# Design review: a minibinder for polyhydroxyalkanoic acid synthase

The binder covers a largely hydrophobic surface of polyhydroxyalkanoic acid synthase from Burkholderiales. Strands form the floor of this site, helices flank it, and loops and several arginines line its edges. The 63-residue binder lays its second helix along the floor, while its third helix meets one flank. All structures and binding effects described here are predicted by computation, and none has been measured at the bench.

Target sequence, possibly a single domain of the protein: MPELHIRREHRLGLKAARAAAHRWTQEAEREWGMQCRTEPGSREDQIHFERTGVSGCLTVGGDRFDLQVKLGFMLGPMAGRIEAQIRQSLDDLLGQG

Starting binder: MNKKLKKLDKKEYEEYFLKILFKFIGYLAKLHPKMARKLAKGKSKKEAEEELEEEFKEFLKSA

The two are predicted to dock like this:
């Protein structure tokens, strides 16, 4: 099954990262009809999300976000190119140090 | 939304990053029905894939 995997570092700390991720799940549920389920942990949370055509897990740690997304087989040939475009967009966001 | 990271407080910066991921996931959720519509209109799978990739590229630029 085609998958995308994107990791980015952050400096929020776990408490703030959880709050940001929580807002993300509320928006995903409201805007896109995602079903989100959070598994909290001591050093990280795993937020599982799914709806027709996409599923995945956002891992929320104290110093990074780690996103895995599974695309349906219909979109599998596109997965690598889509991932490259997303990585480029995120790199542009992080351009100045 | 091309603000420099230095202009945002730490919380705003990290939430802006998640907002981009949110837009990405939302668009991906729409790709399956978009593909189905293009195929129903008679486009080949290769044509539909190429069109959706261009639409996604433009979507990311408009973020």
């Amino acid at each position: 099954m085609p998958e995308l995997h994107i990791r980015r570092e952050h400096r929020l700390g776990l408490k703030a990262a959880r709050a940001a991720a929580h807002r993300w799940t509320q928006e995903a549920e409201r805007e896109w009809g995602m079903q989100c389920r959070t598994e909290p942990g001591s050093r990280e949370d795993q937020i599982h999300f799914e709806r027709t055509g996409v599923s995945g897990c956002l891992t929320v740690g104290g110093d990074r976000f780690d996103l895995q997304v599974k695309l349906g087989f219909m979109l599998g040939p596109m997965a690598g190119r889509i991932e490259a475009q997303i990585r480029q967009s995120l790199d542009d966001l992080l351009g100045q140090g | 939304m091309n603000k420099k990271l230095k202009k945002l407080d730490k919380k705003e910066y990290e939430e802006y990053f998640l907002k981009i991921l949110f837009k990405f996931i939302g668009y991906l959720a729409k790709l399956h029905p978009k593909m189905a519509r293009k195929l129903a209109k008679g486009k080949s799978k290769k044509e539909a894939e190429e069109e959706l990739e261009e639409e996604f590229k433009e979507f990311l630029k408009s973020a």

Each step alters the working design, meaning the best binder so far. Substitutions always refer to the binder.

## The tryptophan flank and the floor

Step 1, F22A+L39I, strengthens the modelled interaction, and both substitutions are kept. Binder F22 lies against target W24, A28 and W32, whereas alanine gives up that packing and makes a backbone hydrogen bond to W32. Binder A29 and H32 gain contacts with target V54 and L75, respectively. Position 39 has no steady contact either way, so relief of crowding at 22 is a plausible cause, though the effects are not separated.

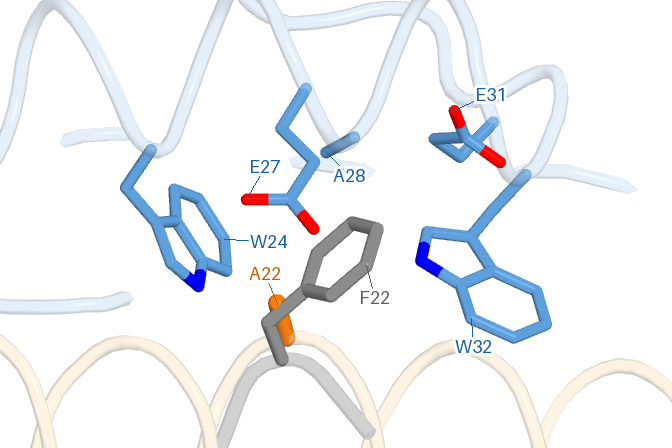
F22A beside target W24, A28 and W32, with the old side chain gray, the new one orange and target residues blue. Each close-up shows one of several predicted models, with close polar atoms joined by dashes; some don't hold up in repeat predictions, and the text doesn't count them.

Step 2, E14V+L28R, makes the modelled interaction far weaker and is discarded. Binder E14 normally touches target L12, and binder L28 sits against target L71 and I82. The variant cannot be placed reliably, so its contacts are unknown. A charge among those nonpolar side chains is a likely problem, but E14V may contribute.

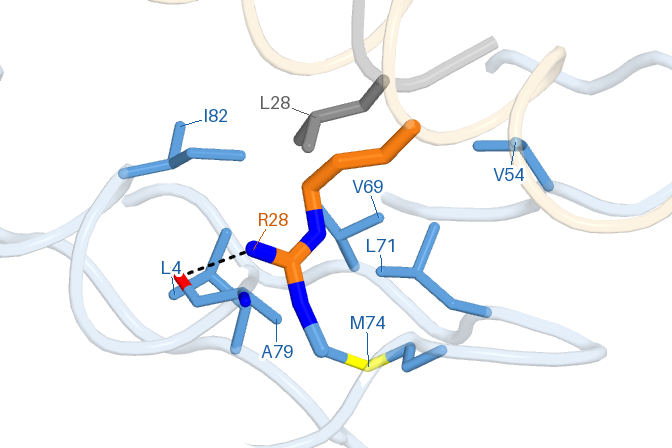
L28R among target V54, V69, L71 and I82.

## The helices on either side

With M35L+E53F in step 3, the modelled interaction gets stronger, and the pair joins the working design. Binder L35 keeps the methionine's contact with target M74. On the third helix, F53 loses the glutamate's salt bridge to target R81 but still packs against M78 and R81, and also reaches Q85. Binder A36 and K57 pick up target M74 and Q85. Broader packing may outweigh the lost charge pair, since arginine and glutamine both offer carbon stems for a ring to rest on.

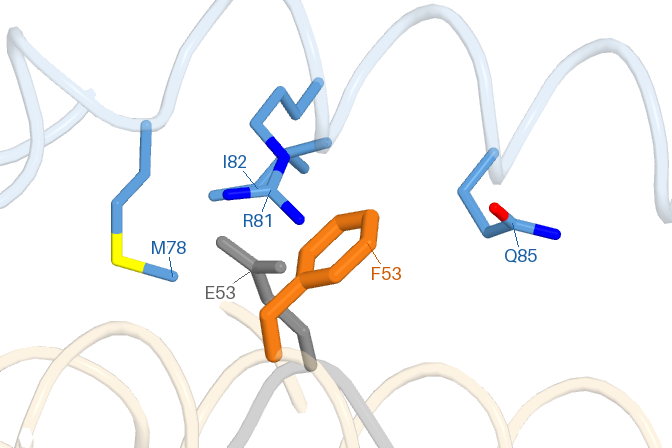
E53F with target M78, R81, I82 and Q85.

Step 4 is A22V alone, which strengthens the modelled interaction and is carried forward. Alanine here touches only target W24, while valine extends to E27 and A28. Binder H32 also regains a contact with target L75 that lapses in step 3. In this setting, a compact branched side chain appears to fill spare room against the target helix.

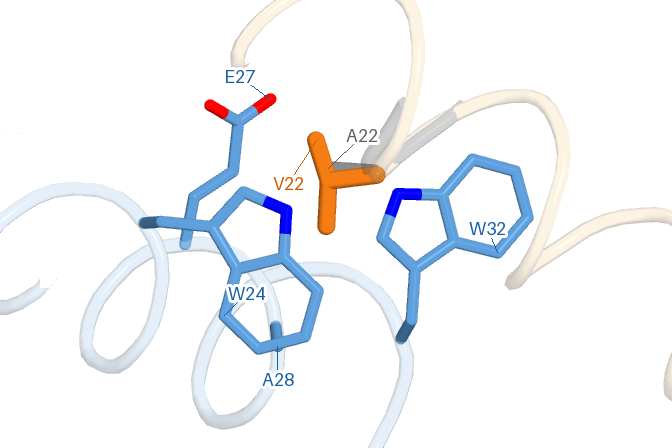
A22V facing target W24, E27, A28 and W32.

## The central strands and the histidine-bearing loop

Step 5 combines L18N+I25E+F56M, and the modelled interaction becomes much weaker. In the working design, binder L18 contacts target A20, W24, L58 and F65; binder I25 contacts target W24, M34, F49, V54 and L67; and binder F56 covers target I82, Q85 and I86. No dependable arrangement emerges for the variant. Burying an amide and a carboxylate in this oily center is probably costly, although no single substitution can be blamed.

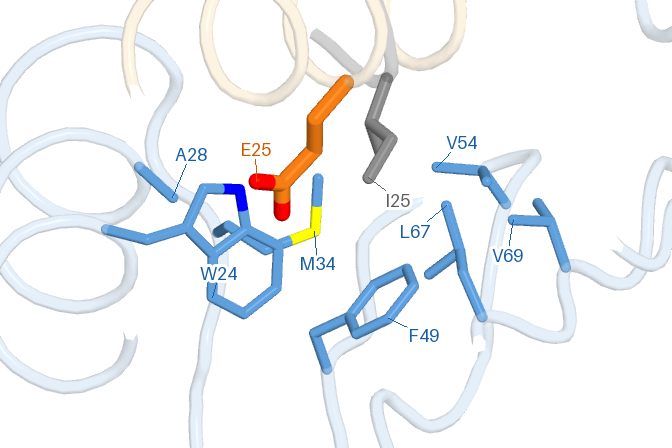
I25E surrounded by target W24, M34, F49, V54 and L67.

E14R+E49H, step 6, weakens the modelled interaction and is also dropped. Binder E14 lies along target H10, R11 and L12 and forms a salt bridge with R11; arginine keeps only L12. Binder H49 retains target M78 and adds P77. Reversing a charge beside a target arginine could explain the loss, but so could removing the glutamate at 49.

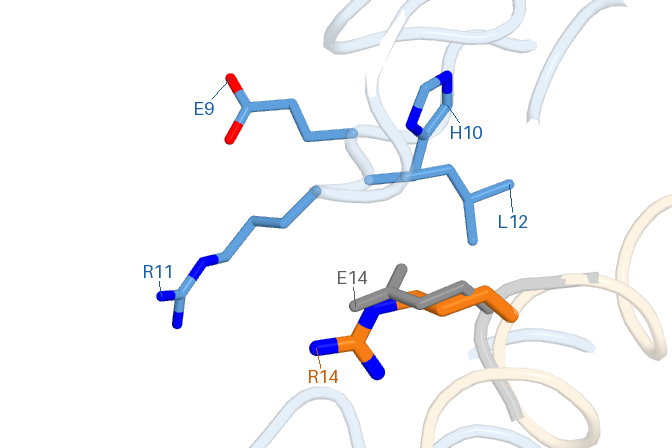
E14R next to target H10, R11 and L12.

Step 7, F17D+L28E, leaves the modelled interaction far weaker, so the working design stands. Binder F17 spans target I6, R8, F65, L90 and L94, and binder L28 touches target L71 and I86. With acids at both positions, the binder has no trustworthy placement. As in step 2, the likely cost is moving charged groups out of water onto a nonpolar surface.

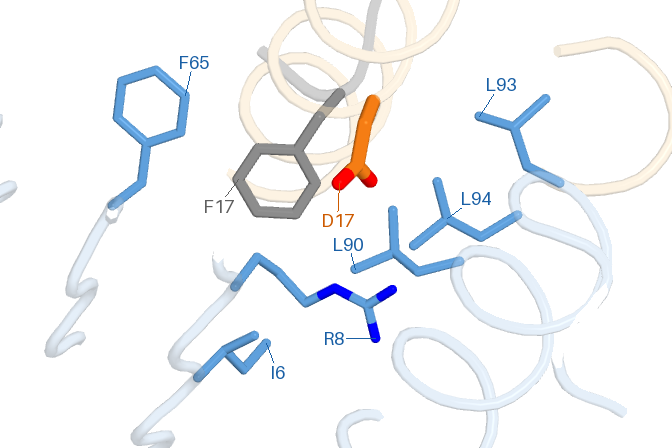
F17D near target I6, R8, F65, L90 and L94.

After E14D+V22L in step 8, the modelled interaction is essentially unchanged, and neither is kept. Binder D14 still touches target H10 and L12, with a hydrogen bond to the R11 backbone replacing the salt bridge. Binder L22 adds target W32 and M34, but binder I20 loses target L90 and binder K23 loses target W32. Gains and losses may cancel, so wider contact at one position need not help the whole design.

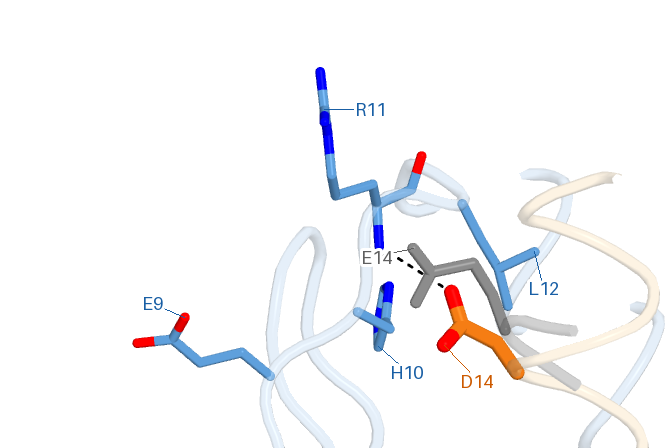
E14D alongside target H10, R11 and L12.

## The M74 loop and the edges of the site

Step 9, H32E, makes the modelled interaction stronger and enters the working design. Both side chains rest against target G72, M74 and L75. Histidine hydrogen bonds to the backbone of M74, while glutamate bonds to that of F73 as well. A carboxylate can accept hydrogen bonds from neighboring backbone NH groups, which probably explains why an acid suits a loop with such hydrophobic side chains.

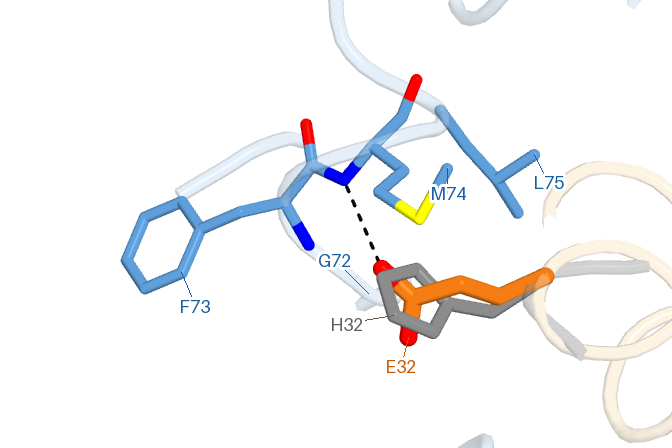
H32E at target G72, F73, M74 and L75.

In step 10, F17L+I39V leaves the modelled interaction about level and is not adopted. Binder L17 holds target R8, F65 and L90 but no longer reaches L94, and position 39 loses a marginal contact with target M74. Elsewhere, binder L8 gains a backbone hydrogen bond with target L93, while binder E15 loses its salt bridge to target R23. Leucine seems able to do most of the ring's hydrophobic work.

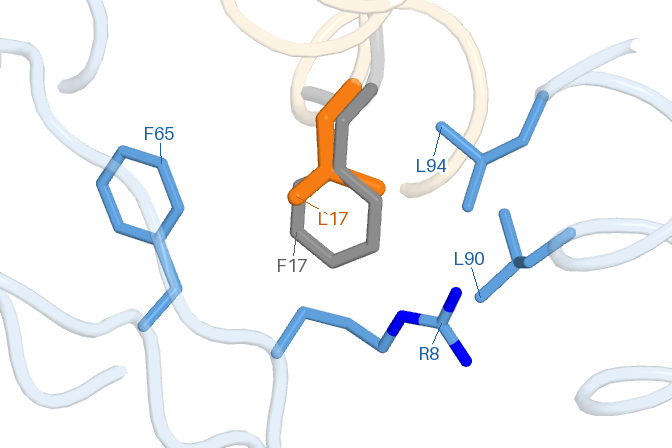
F17L with target R8, F65, L90 and L94.

Step 11 tries E49L alone, and the modelled interaction gets weaker, so glutamate stays. Leucine keeps target M78 and adds P77, as histidine does in step 6, but binder A36 loses target M74 and binder L52 loses target M78. The local gain may come at the expense of neighboring packing. This also cautions against attributing step 6 wholly to E14R.

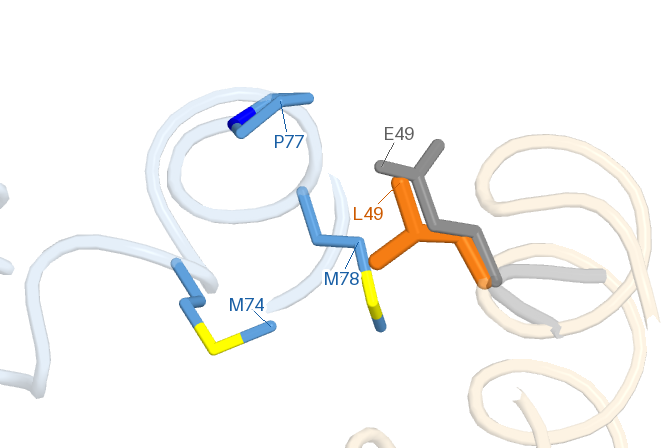
E49L beside target M74, P77 and M78.

Step 12, E15M+A29Y, makes no appreciable difference to the modelled interaction and is set aside. Binder M15 exchanges the salt bridge to target R23 for packing against L12 and A20. Binder Y29 keeps target R51 and trades V54 for W32. Meanwhile, binder I25 loses target W24 and M34, so added contact at the edge may be offset in the center.

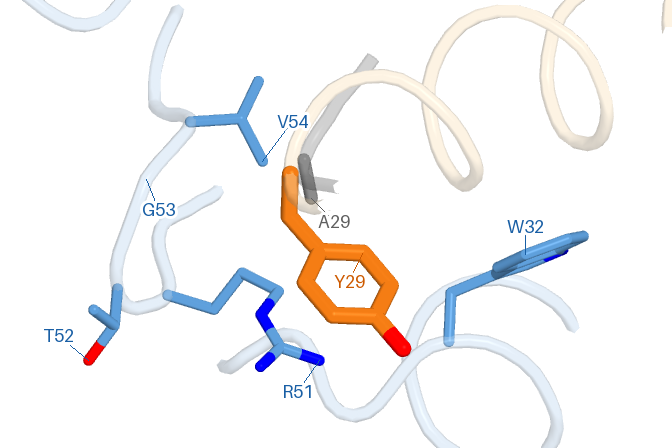
A29Y near target W32, R51 and V54.

With E14A+I20V in step 13, the modelled interaction holds steady, and the working design is unaltered. Alanine at binder position 14 keeps target L12 but loses H10; valine at 20 keeps target L93 but loses L94. Neither lost contact appears essential here, nor does the negative charge at 14.

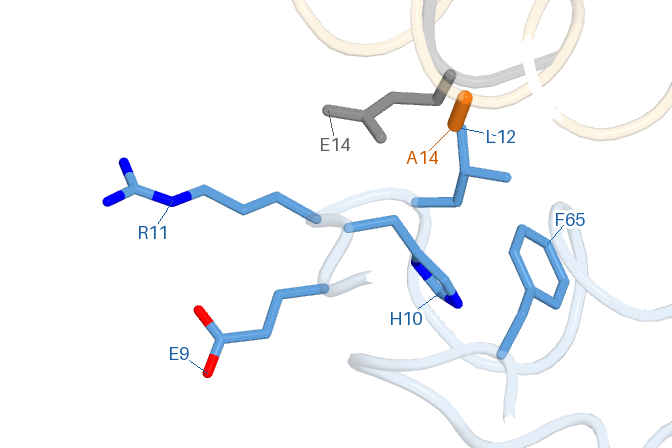
E14A with target H10, R11, L12 and F65.

## The target's C-terminal helix and its surroundings

Step 14, L5E+F24Y+F56R, greatly weakens the modelled interaction and is rejected. Binder L5 packs against target L93 and L94, whereas glutamate finds no steady partner. Binder Y24 keeps target I86 and hydrogen bonds to S89 but loses L90. Binder R56 hydrogen bonds to target Q85 but loses I86. Together, the new polar bonds seem poor compensation for the hydrophobic coverage removed from this helix.

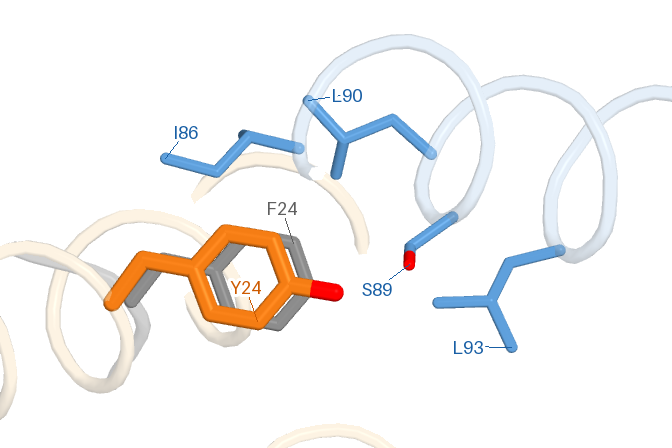
F24Y against target I86, S89, L90 and L93.

Step 15, L5Q+E14Q+L35Q, also gives a much weaker modelled interaction and is dropped. Binder position 5 again lets go of target L93 and L94, and Q35 only grazes target M74 and L75. Binder Q14 keeps target L12 and hydrogen bonds to the R11 backbone. Because step 13 tolerates a neutral residue at 14, the lost leucines are the likelier causes, although neither is tested alone.

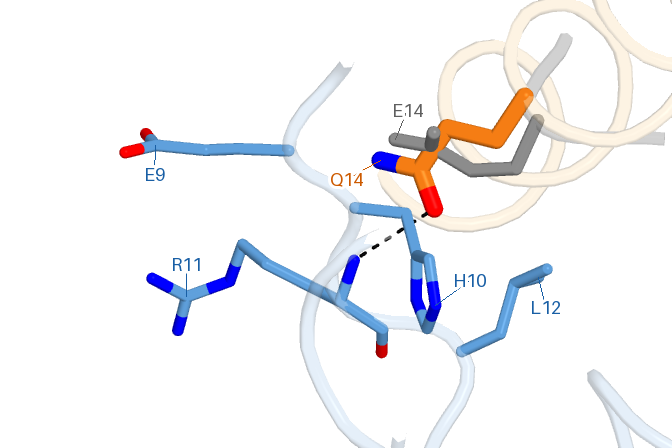
E14Q beside target H10, R11 and L12.

M1S+N2S+Y13K, step 16, strengthens the modelled interaction, and all three are kept. Binder position 1 has no steady contact before or after, and S2 touches target L93 more faintly than asparagine does. Binder K13, like the tyrosine, packs against target L94 and hydrogen bonds to its backbone. These contacts do not explain the gain.

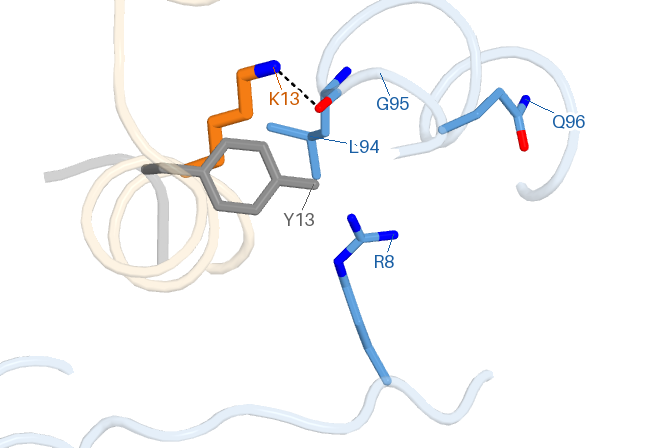
Y13K near target R8, L94, G95 and Q96.

Step 17, V22A+F24I+K45R, yields a stronger modelled interaction and is retained. Binder A22 touches only target W24, and binder I24 keeps target I86 while giving up S89 and L90. Where binder K45 merely brushes target P77, arginine hydrogen bonds to the M74 backbone. Binder E14 also forms a salt bridge with target R8 and loses its bond to the R11 backbone. The new polar contacts may outweigh the reduced packing. Since valine outperforms alanine in step 4, V22A may be either a cost absorbed here or a better fit in the changed setting.

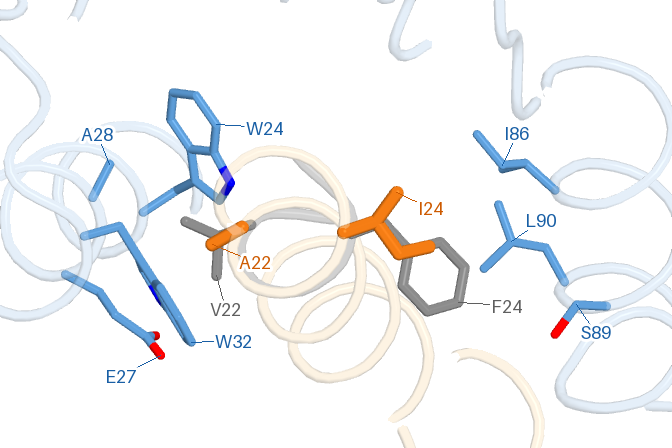
V22A and F24I with target W24, E27, A28, I86, S89 and L90.

## The whole interface

The design from step 17 is the best overall, with a modelled interaction far stronger than the starting binder's. It carries M1S+N2S+Y13K+F22A+F24I+H32E+M35L+L39I+K45R+E53F.

Final binder: SSKKLKKLDKKEKEEYFLKILAKIIGYLAKLEPKLARKIAKGKSRKEAEEELFEEFKEFLKSA

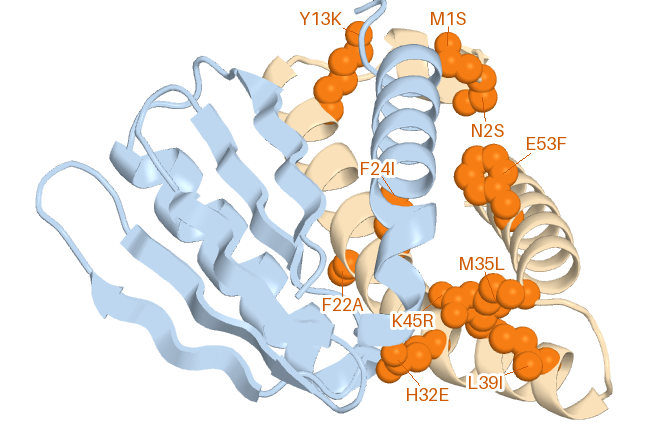
The final complex, with the target pale blue, the binder pale orange and side chains that differ from the start as orange spheres.

The predictions favor a continuous hydrophobic face on the binder's second helix. F17, L18, L21, I25 and L28 carry it, covering target W24, F49, F65, L67, L71 and L90. Leucine appears acceptable at binder position 17, and phenylalanine or isoleucine at 24. Position 22 does well with alanine or valine, depending on its neighbors, and larger residues show no advantage. Along the target's C-terminal helix, the favored designs have nonpolar side chains at binder positions 5, 20, 53 and 56.

Around target M74, the predictions favor binder L35 for packing and E32 for hydrogen bonds to the backbone, with R45 a possible further anchor. Glutamate is the best residue tried at binder position 49. Position 14 is more permissive, with aspartate and alanine both appearing in variants of unchanged predicted strength, though arginine remains suspect.

The main things to avoid are charged or strongly polar side chains at binder positions 17, 18, 25 and 28, and polar replacements for L5, L35 and F56. Every variant with such a change has a far weaker modelled interaction, although each combines several substitutions. The predictions favor keeping polar groups at the edges, where they can meet exposed backbone or a target arginine while the center stays hydrophobic.